# Fitting a minibinder to a MarR-type helix-turn-helix protein

Lysine and arginine pose a double problem for a binder: their tips carry positive charge, while their stems are hydrocarbon. This site on an HTH marR-type domain-containing protein from Pseudomonadota is rich in both, interspersed with amides, acids and nonpolar side chains.

Target sequence: MHDLLPSDTWSEAMEAFYFSYRAFTAKPDEILARRGLGRVHHRILFFIARQPGLSVKELLATLGVSKQALNLPLRQLQEMQLIRSDASESDKRKRLLSLTEEGAALEKALRSEQAHLLQRAFAEAGEQAVHGWLAVNQALAQPLQEA

Starting binder, 90 residues: MTREELFEISYNALSAAKSRLESGEISLDEAMDALADAIKELDDFLSDNPSEENSKYLDAVLEVQWAWDDADDTKEQLIEIIEKLMEVLQ

Predicted complex (target, then binder):
Amino acid sequence: MHDLLPSDTWSEAMEAFYFSYRAFTAKPDEILARRGLGRVHHRILFFIARQPGLSVKELLATLGVSKQALNLPLRQLQEMQLIRSDASESDKRKRLLSLTEEGAALEKALRSEQAHLLQRAFAEAGEQAVHGWLAVNQALAQPLQEA
Amino acid sequence: MTREELFEISYNALSAAKSRLESGEISLDEAMDALADAIKELDDFLSDNPSEENSKYLDAVLEVQWAWDDADDTKEQLIEIIEKLMEVLQ
């Protein structure tokens, strides 16, 4: 229903998404920068924490990046002893990723900053807006989940 | 253990696995175990001992793993992957 909303509504939604993302990443960026790390490292840590034993191939598909783009940040996290990789028992070609104790602590600190931001925003916006936010974001992500 | 010592041990284990696979002395799965074990030991050593040289070797091992993940489950493809890793270790 492209014409149901005022003409500026689409631009407002895009702008809101941009500024919310900028706010969402501000504190994590500061924490990561102290160790010479960036957003790609945060994404790696986050998805490994969400799915311990995630394969490198599954991580690549989740992030939507090339093998070449993943190699350097993955090596850096290994060298810093933040992640560990092991061969899969069921398919020896697969490398399965897990967080070390230090990696888990870093991921938790990063996630806690984002959780605090979400908690405050949800409290201000109210329960109905939270459901709307989830529904909109799930709808936006649907093509990635179907691919 | 030094990198040179590990590389020699790993090279010899892979060479033996390749020869035994070629002769039928071991199964495809047993050769895959040998390859996975070598990759694990190399990955652990190189990531635990970062240096300009060791980082280059770790990158090379990662590329072998990508090639293996893309390979078919055939004896011929596994031999090619083993040879690729042996070349890194020379």

Binder helix 3 lies against target helix residues including K67, N71 and R75, while helix 2 and the loop after helix 3 reach the target loop bearing K92 and R93. Every structure and outcome here is a model's computed view, and none is an experimental measurement. Each round edits the template, meaning the best design so far. Residues belong to the binder unless marked as the target's.

## Round 1: L58F

What does L58F do in helix 3?

Prediction: Predicted affinity increases greatly. Leucine rests against target R75, whereas phenylalanine spans target R75 and Q78, probably covering more of their stems. L62 and D69 also gain packing against target N71 and K57, respectively, although D43 loses its hydrogen bond to target Q78. L58F enters the template.

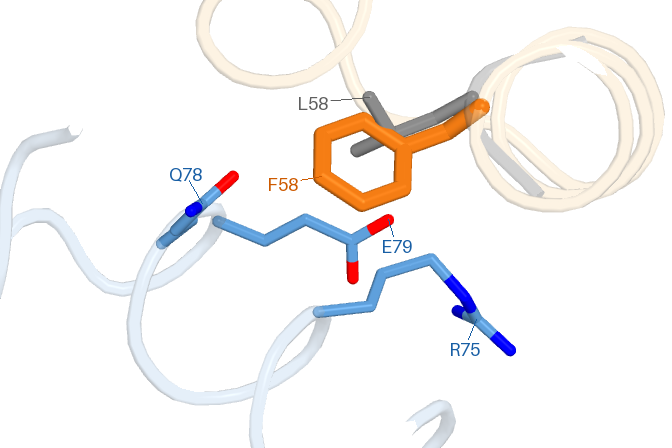
L58F beside target R75, Q78 and E79, with the old side chain gray, the new one orange and target residues blue. Only one of the repeated predictions is pictured each time, with dashes for its possible hydrogen bonds; only those that persist from model to model count as bonds in the text.

## Round 2: D73Y

How does D73Y fare in the loop after helix 3?

Prediction: This is a far poorer predicted binder. Aspartate forms a salt bridge with target R93, which the uncharged tyrosine only grazes. The binder shifts, bringing D29 and M32 onto target R93 while helix 2 loses contacts with target D86, Q78 and Q81. The template keeps D73.

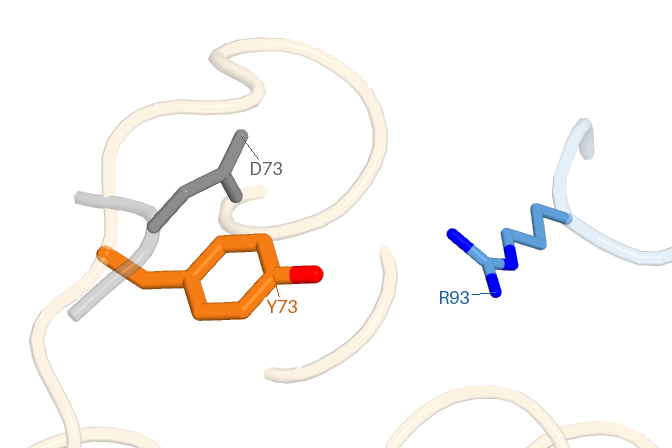
D73Y near target R93, with the old binder laid onto the new pose.

## Round 3: S55K

What follows from S55K in helix 3?

Prediction: Predicted affinity decreases sharply, so S55 stays. Serine hydrogen-bonds to target R75 and E79. Lysine still lies against target R75 but forfeits both bonds and brings its positive charge near the arginine, a likely source of repulsion.

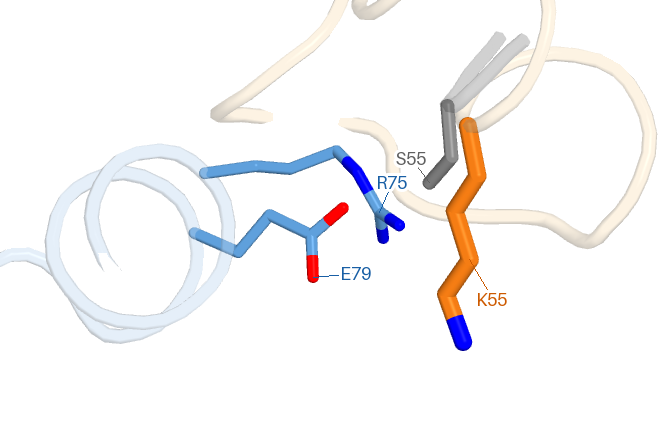
S55K with target R75 and E79.

## Round 4: D48E/L62F

What happens with D48E/L62F, in helices 2 and 3?

Prediction: The pair gives a better predicted binder and joins the template. D48's hydrogen bond to target Q81 gives way to a glancing contact. Where L62 meets only target N71, F62 also reaches the nonpolar target L74, and W66 gains packing against target K57. Added burial is plausible, but this round cannot separate the edits.

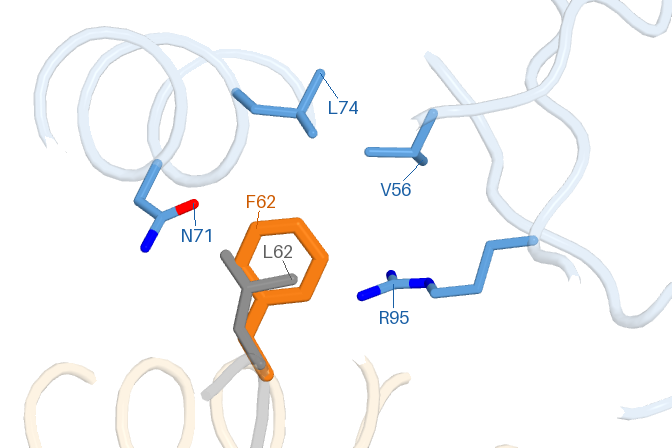
L62F among target V56, N71, L74 and R95.

## Round 5: D73P

How does the loop edit D73P affect the design?

Prediction: Predicted affinity decreases greatly, and D73 remains. The variant cannot be placed reliably on the target, so its contacts are unknown. Proline restricts the backbone and, like tyrosine, lacks the charge to pair with target R93, suggesting that this salt bridge helps anchor the loop.

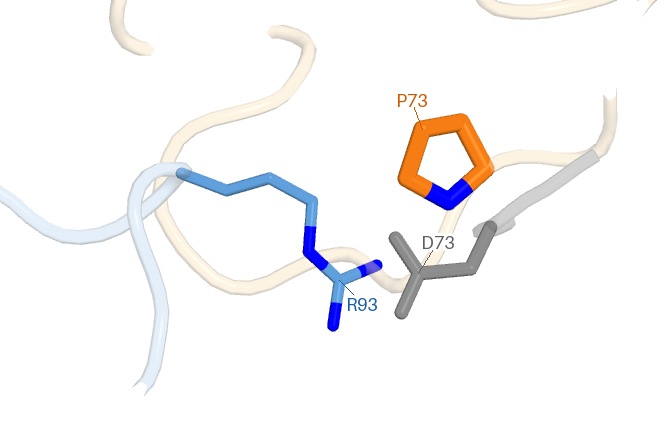
D73P near target R93, with the variant laid onto the earlier design's pose.

## Round 6: Q77S

What is the effect of Q77S in helix 4?

Prediction: Predicted affinity is essentially unchanged. Neither glutamine nor serine makes lasting contact with the target, which probably explains the indifference. The template keeps Q77.

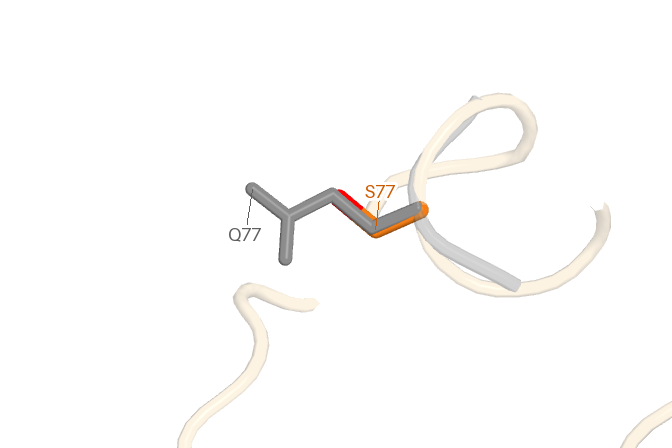
Q77S, with no target residue close enough to draw.

## Round 7: F58Q

How does F58Q, an amide in place of a ring, compare?

Prediction: It is a poorer predicted binder, so F58 stays. Glutamine preserves packing against target R75 but, like the original leucine, misses target Q78. Although contacts also rearrange around target K92, the comparison suggests that phenylalanine's broad face suits this spot.

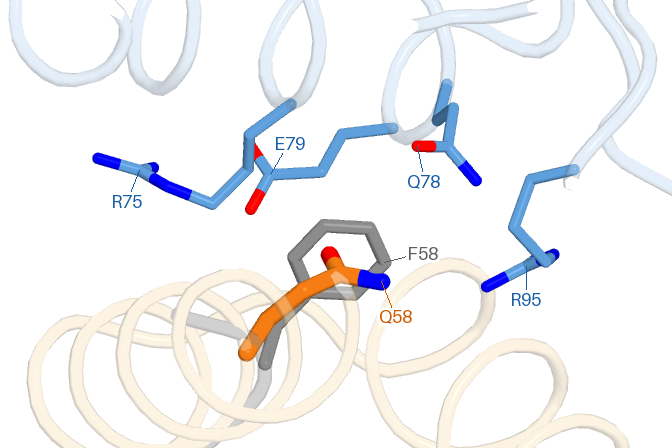
F58Q with target R75, Q78, E79 and R95.

## Round 8: D43M

What does D43M do in helix 2?

Prediction: Predicted affinity increases, and M43 is carried forward. Aspartate's salt bridge to target R95 disappears, and methionine finds no consistent partner on the target. Elsewhere, D73 gains packing against target R93. These contacts do not readily explain the gain.

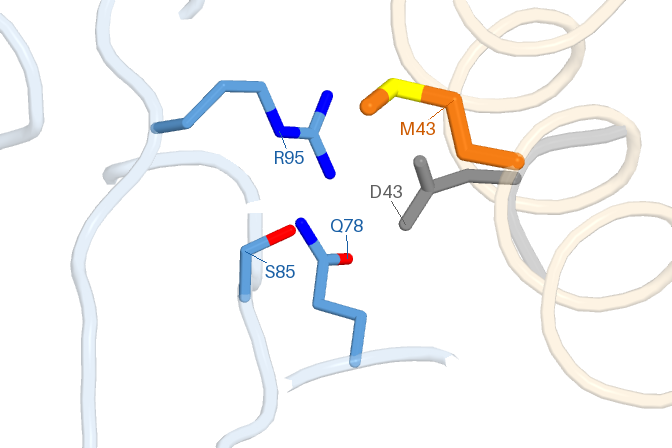
D43M with target Q78, S85 and R95.

## Round 9: F58W/D69L

What comes of F58W/D69L, both in helix 3?

Prediction: The variant is a much poorer predicted binder and is set aside. In the template, F58 covers target R75 and Q78, and D69 lies against target K57. The variant has no dependable placement. An oversized ring or the loss of an acid near lysine could be responsible.

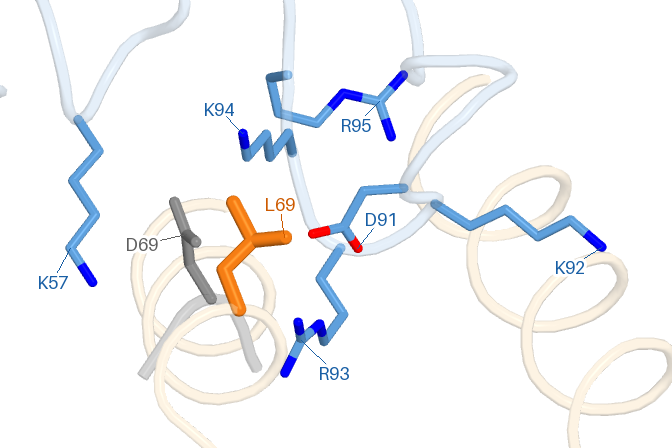
D69L with target K57, D91, K92, R93, K94 and R95, the variant laid onto the earlier design's pose.

## Round 10: W66Y

How does the aromatic exchange W66Y fare in helix 3?

Prediction: Predicted affinity decreases, and W66 is retained. Tryptophan spreads over target V56, K57, L60 and K67 and hydrogen-bonds to target N71. Tyrosine keeps that bond but loses target K57 and L60, apparently because its ring is too small. D70's salt bridge to target K67 also goes.

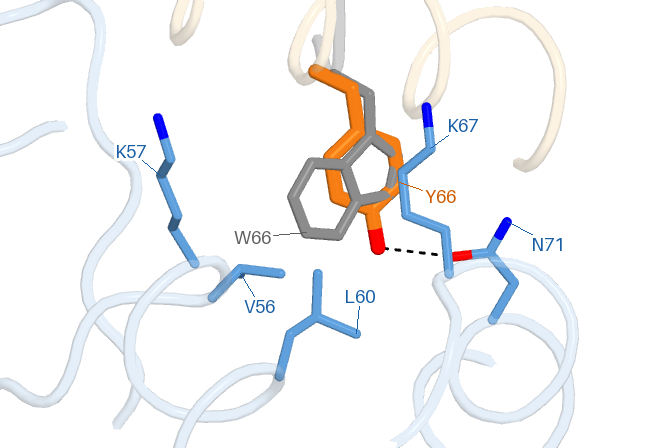
W66Y among target V56, K57, L60, K67 and N71.

## Round 11: D33Y/S55D

What results from D33Y/S55D, in helices 2 and 3?

Prediction: Predicted affinity decreases steeply, so neither edit is kept. Y33 still touches target K92, but the salt bridges to that lysine from positions 33 and 29 vanish. D55 replaces serine's hydrogen bonds with a salt bridge to target R75, while sitting near the negative target E79. Either edit could account for the loss.

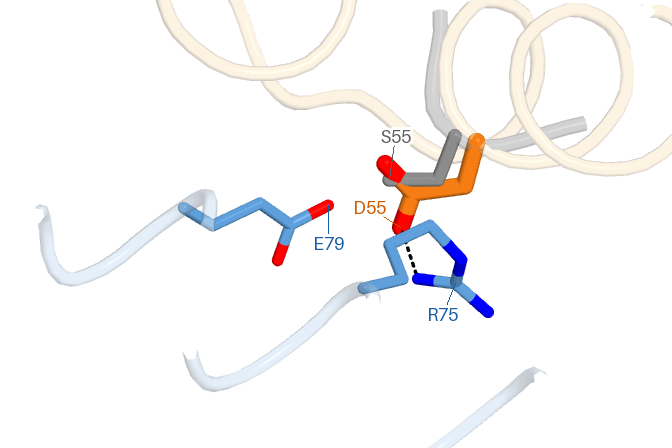
S55D with target R75 and E79.

## Round 12: E63H

What does E63H change in helix 3?

Prediction: Histidine makes a poorer predicted binder, and E63 stays. Both side chains hydrogen-bond to target N71, and only D73's packing against target R93 is lost, so the contacts explain little. Removing negative charge near a basic surface may contribute.

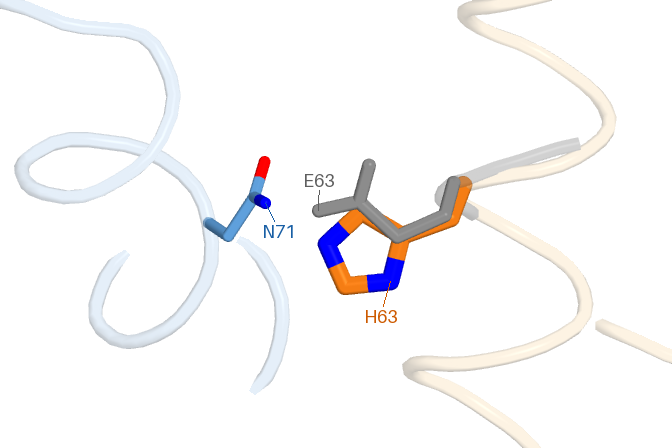
E63H beside target N71.

## Round 13: D33I/W68Q

How does the design respond to D33I/W68Q, in helices 2 and 3?

Prediction: There is a large decrease in predicted affinity, and the template stands. I33 touches target K92 without aspartate's salt bridge. W68 lies along target K92 and R93, whereas Q68 merely brushes the arginine. D29 and M32 also lose contacts with target K92, suggesting that the edits together loosen the hold on this loop.

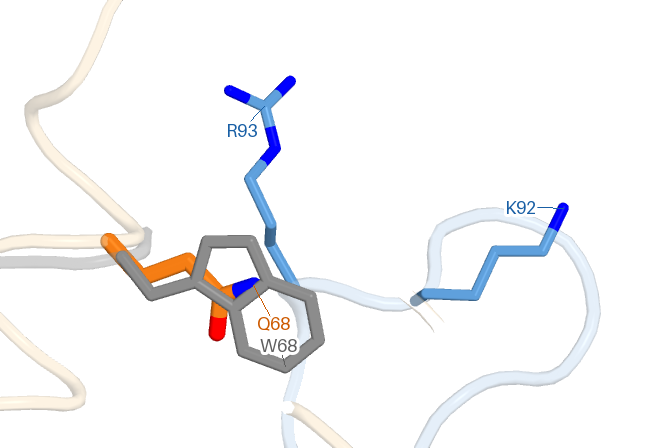
W68Q beside target K92 and R93.

## Round 14: Q65F/D69M

What happens when Q65F/D69M makes helix 3 more nonpolar?

Prediction: The result is a far poorer predicted binder and is discarded. Both new side chains keep the earlier packing, F65 against target R95 and M69 against target K57, and both add packing against target R93. However, Q65's hydrogen bond to that arginine's backbone is lost, as is D70's salt bridge to target K57. The extra packing seems not to repay these polar losses.

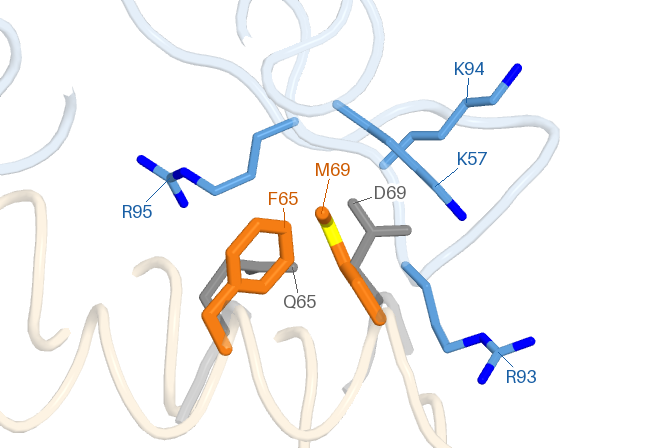
Q65F/D69M with target K57, R93, K94 and R95.

## Round 15: F62L

What is the effect of F62L, which restores the starting residue?

Prediction: Predicted affinity decreases, so F62 stays. In this template the ring contacts target V56, N71 and L74, while leucine reaches only the asparagine. W66 also loses touch with target K57. Because E48 is unchanged, this comparison isolates a benefit from phenylalanine, probably its reach into the nonpolar patch.

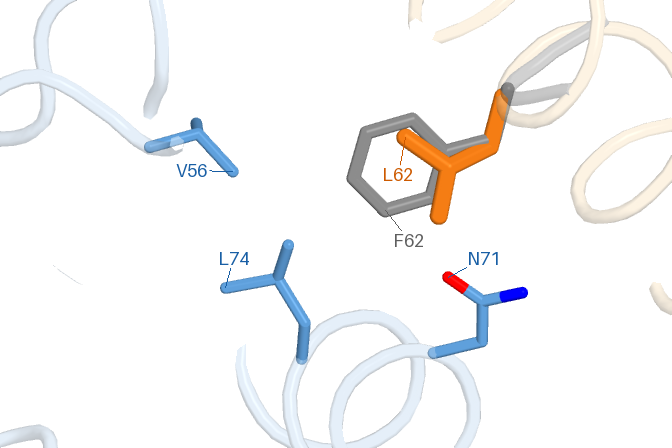
F62L with target V56, N71 and L74.

## Round 16: K40I/D72T

How does K40I/D72T fare, in helix 2 and the loop after helix 3?

Prediction: It yields a poorer predicted binder and is not adopted. I40 trades lysine's salt bridge with target D86 for packing against target D86, A87 and R95. T72 loses aspartate's faint contact with target R93, and D70's bridge to target K57 disappears. Lost charge pairing may matter, but neither edit is tested alone.

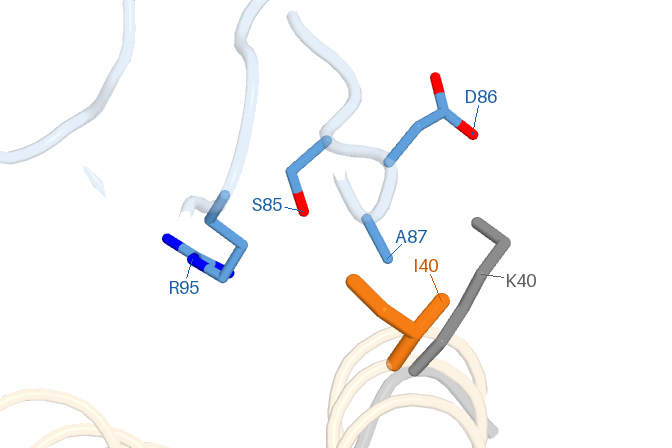
K40I with target S85, D86, A87 and R95.

## Round 17: F62R/E63D

What do the neighboring edits F62R/E63D do in helix 3?

Prediction: Predicted affinity decreases greatly, leaving the template as it is. R62 hydrogen-bonds to target Q78 and abandons the ring's packing against target V56, N71 and L74. D63 preserves the hydrogen bond to target N71. Lost packing would fit round 15, though the shorter acid may also contribute.

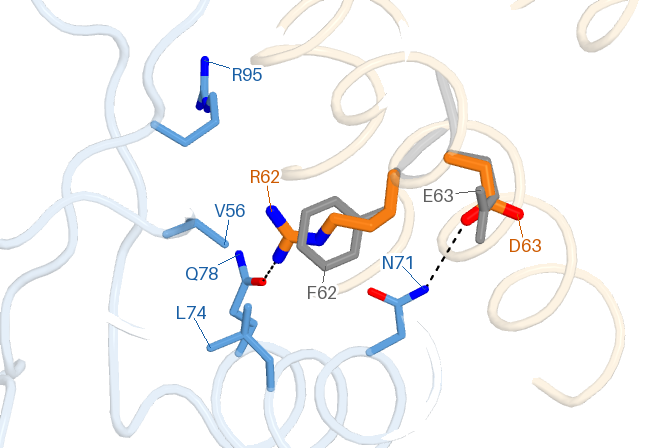
F62R/E63D with target V56, N71, L74, Q78 and R95.

## Round 18: W66S

What follows from W66S in helix 3?

Prediction: Serine gives a poorer predicted binder, so W66 remains. S66 touches only target K67, giving up target V56, K57 and L60, and positions 66 and 63 both lose their hydrogen bonds to target N71. As with tyrosine, a smaller side chain appears to leave this patch underfilled.

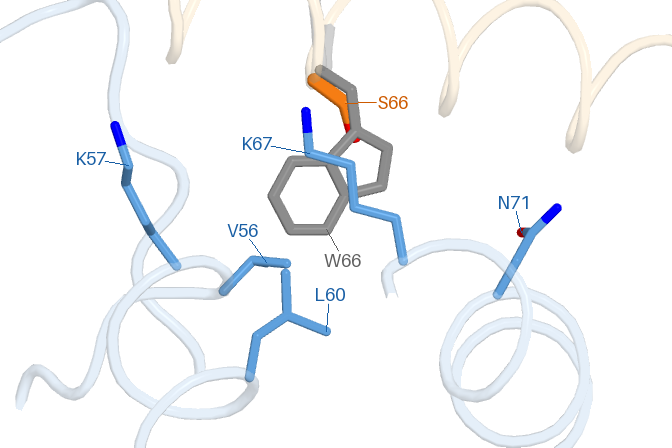
W66S among target V56, K57, L60, K67 and N71.

## Round 19: D29E

How does D29E, a longer acid in helix 2, compare?

Prediction: Predicted affinity holds about level, and the template keeps D29. Aspartate makes a salt bridge and a backbone hydrogen bond with target K92, while glutamate has no persistent contact. A36 gains packing against that lysine as D33 loses it. The contacts leave this tolerance unexplained.

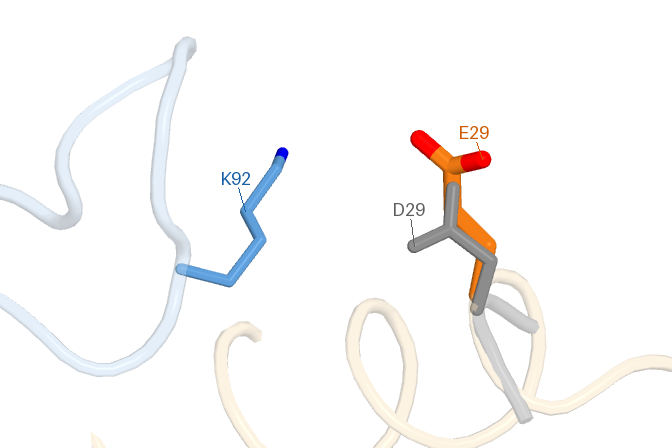
D29E near target K92.

## What the predictions favor

The best design overall carries D43M/D48E/L58F/L62F. It is a far better predicted binder than the start, with a confidently modelled interface.

Final sequence: MTREELFEISYNALSAAKSRLESGEISLDEAMDALADAIKELMDFLSENPSEENSKYFDAVFEVQWAWDDADDTKEQLIEIIEKLMEVLQ

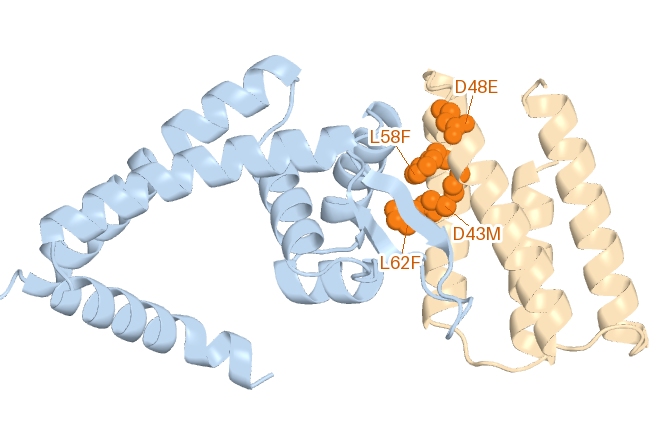
The final complex, with the target pale blue, the binder pale orange and the side chains of D43M/D48E/L58F/L62F as orange spheres.

The predictions favor an aromatic face on binder helix 3: F58 over target R75 and Q78, F62 against target V56, N71 and L74, and W66 across target V56, K57, L60 and K67. Smaller replacements at each position decrease predicted affinity. Methionine is preferred to aspartate at position 43, for unclear reasons.

Around that face, they favor matched polar groups: an acid at 73 for target R93, glutamate at 63 near target N71, and a small, neutral hydrogen-bonding residue at 55 beside the opposite charges of target R75 and E79. Paired edits suggest, less firmly, keeping D33, Q65 and W68 against the target's K92 and R93 loop, K40 by target D86, and D69 by target K57. The changes to avoid, on these predictions, are shrinking the aromatic face, placing a charge at 55 and removing the acid at 73.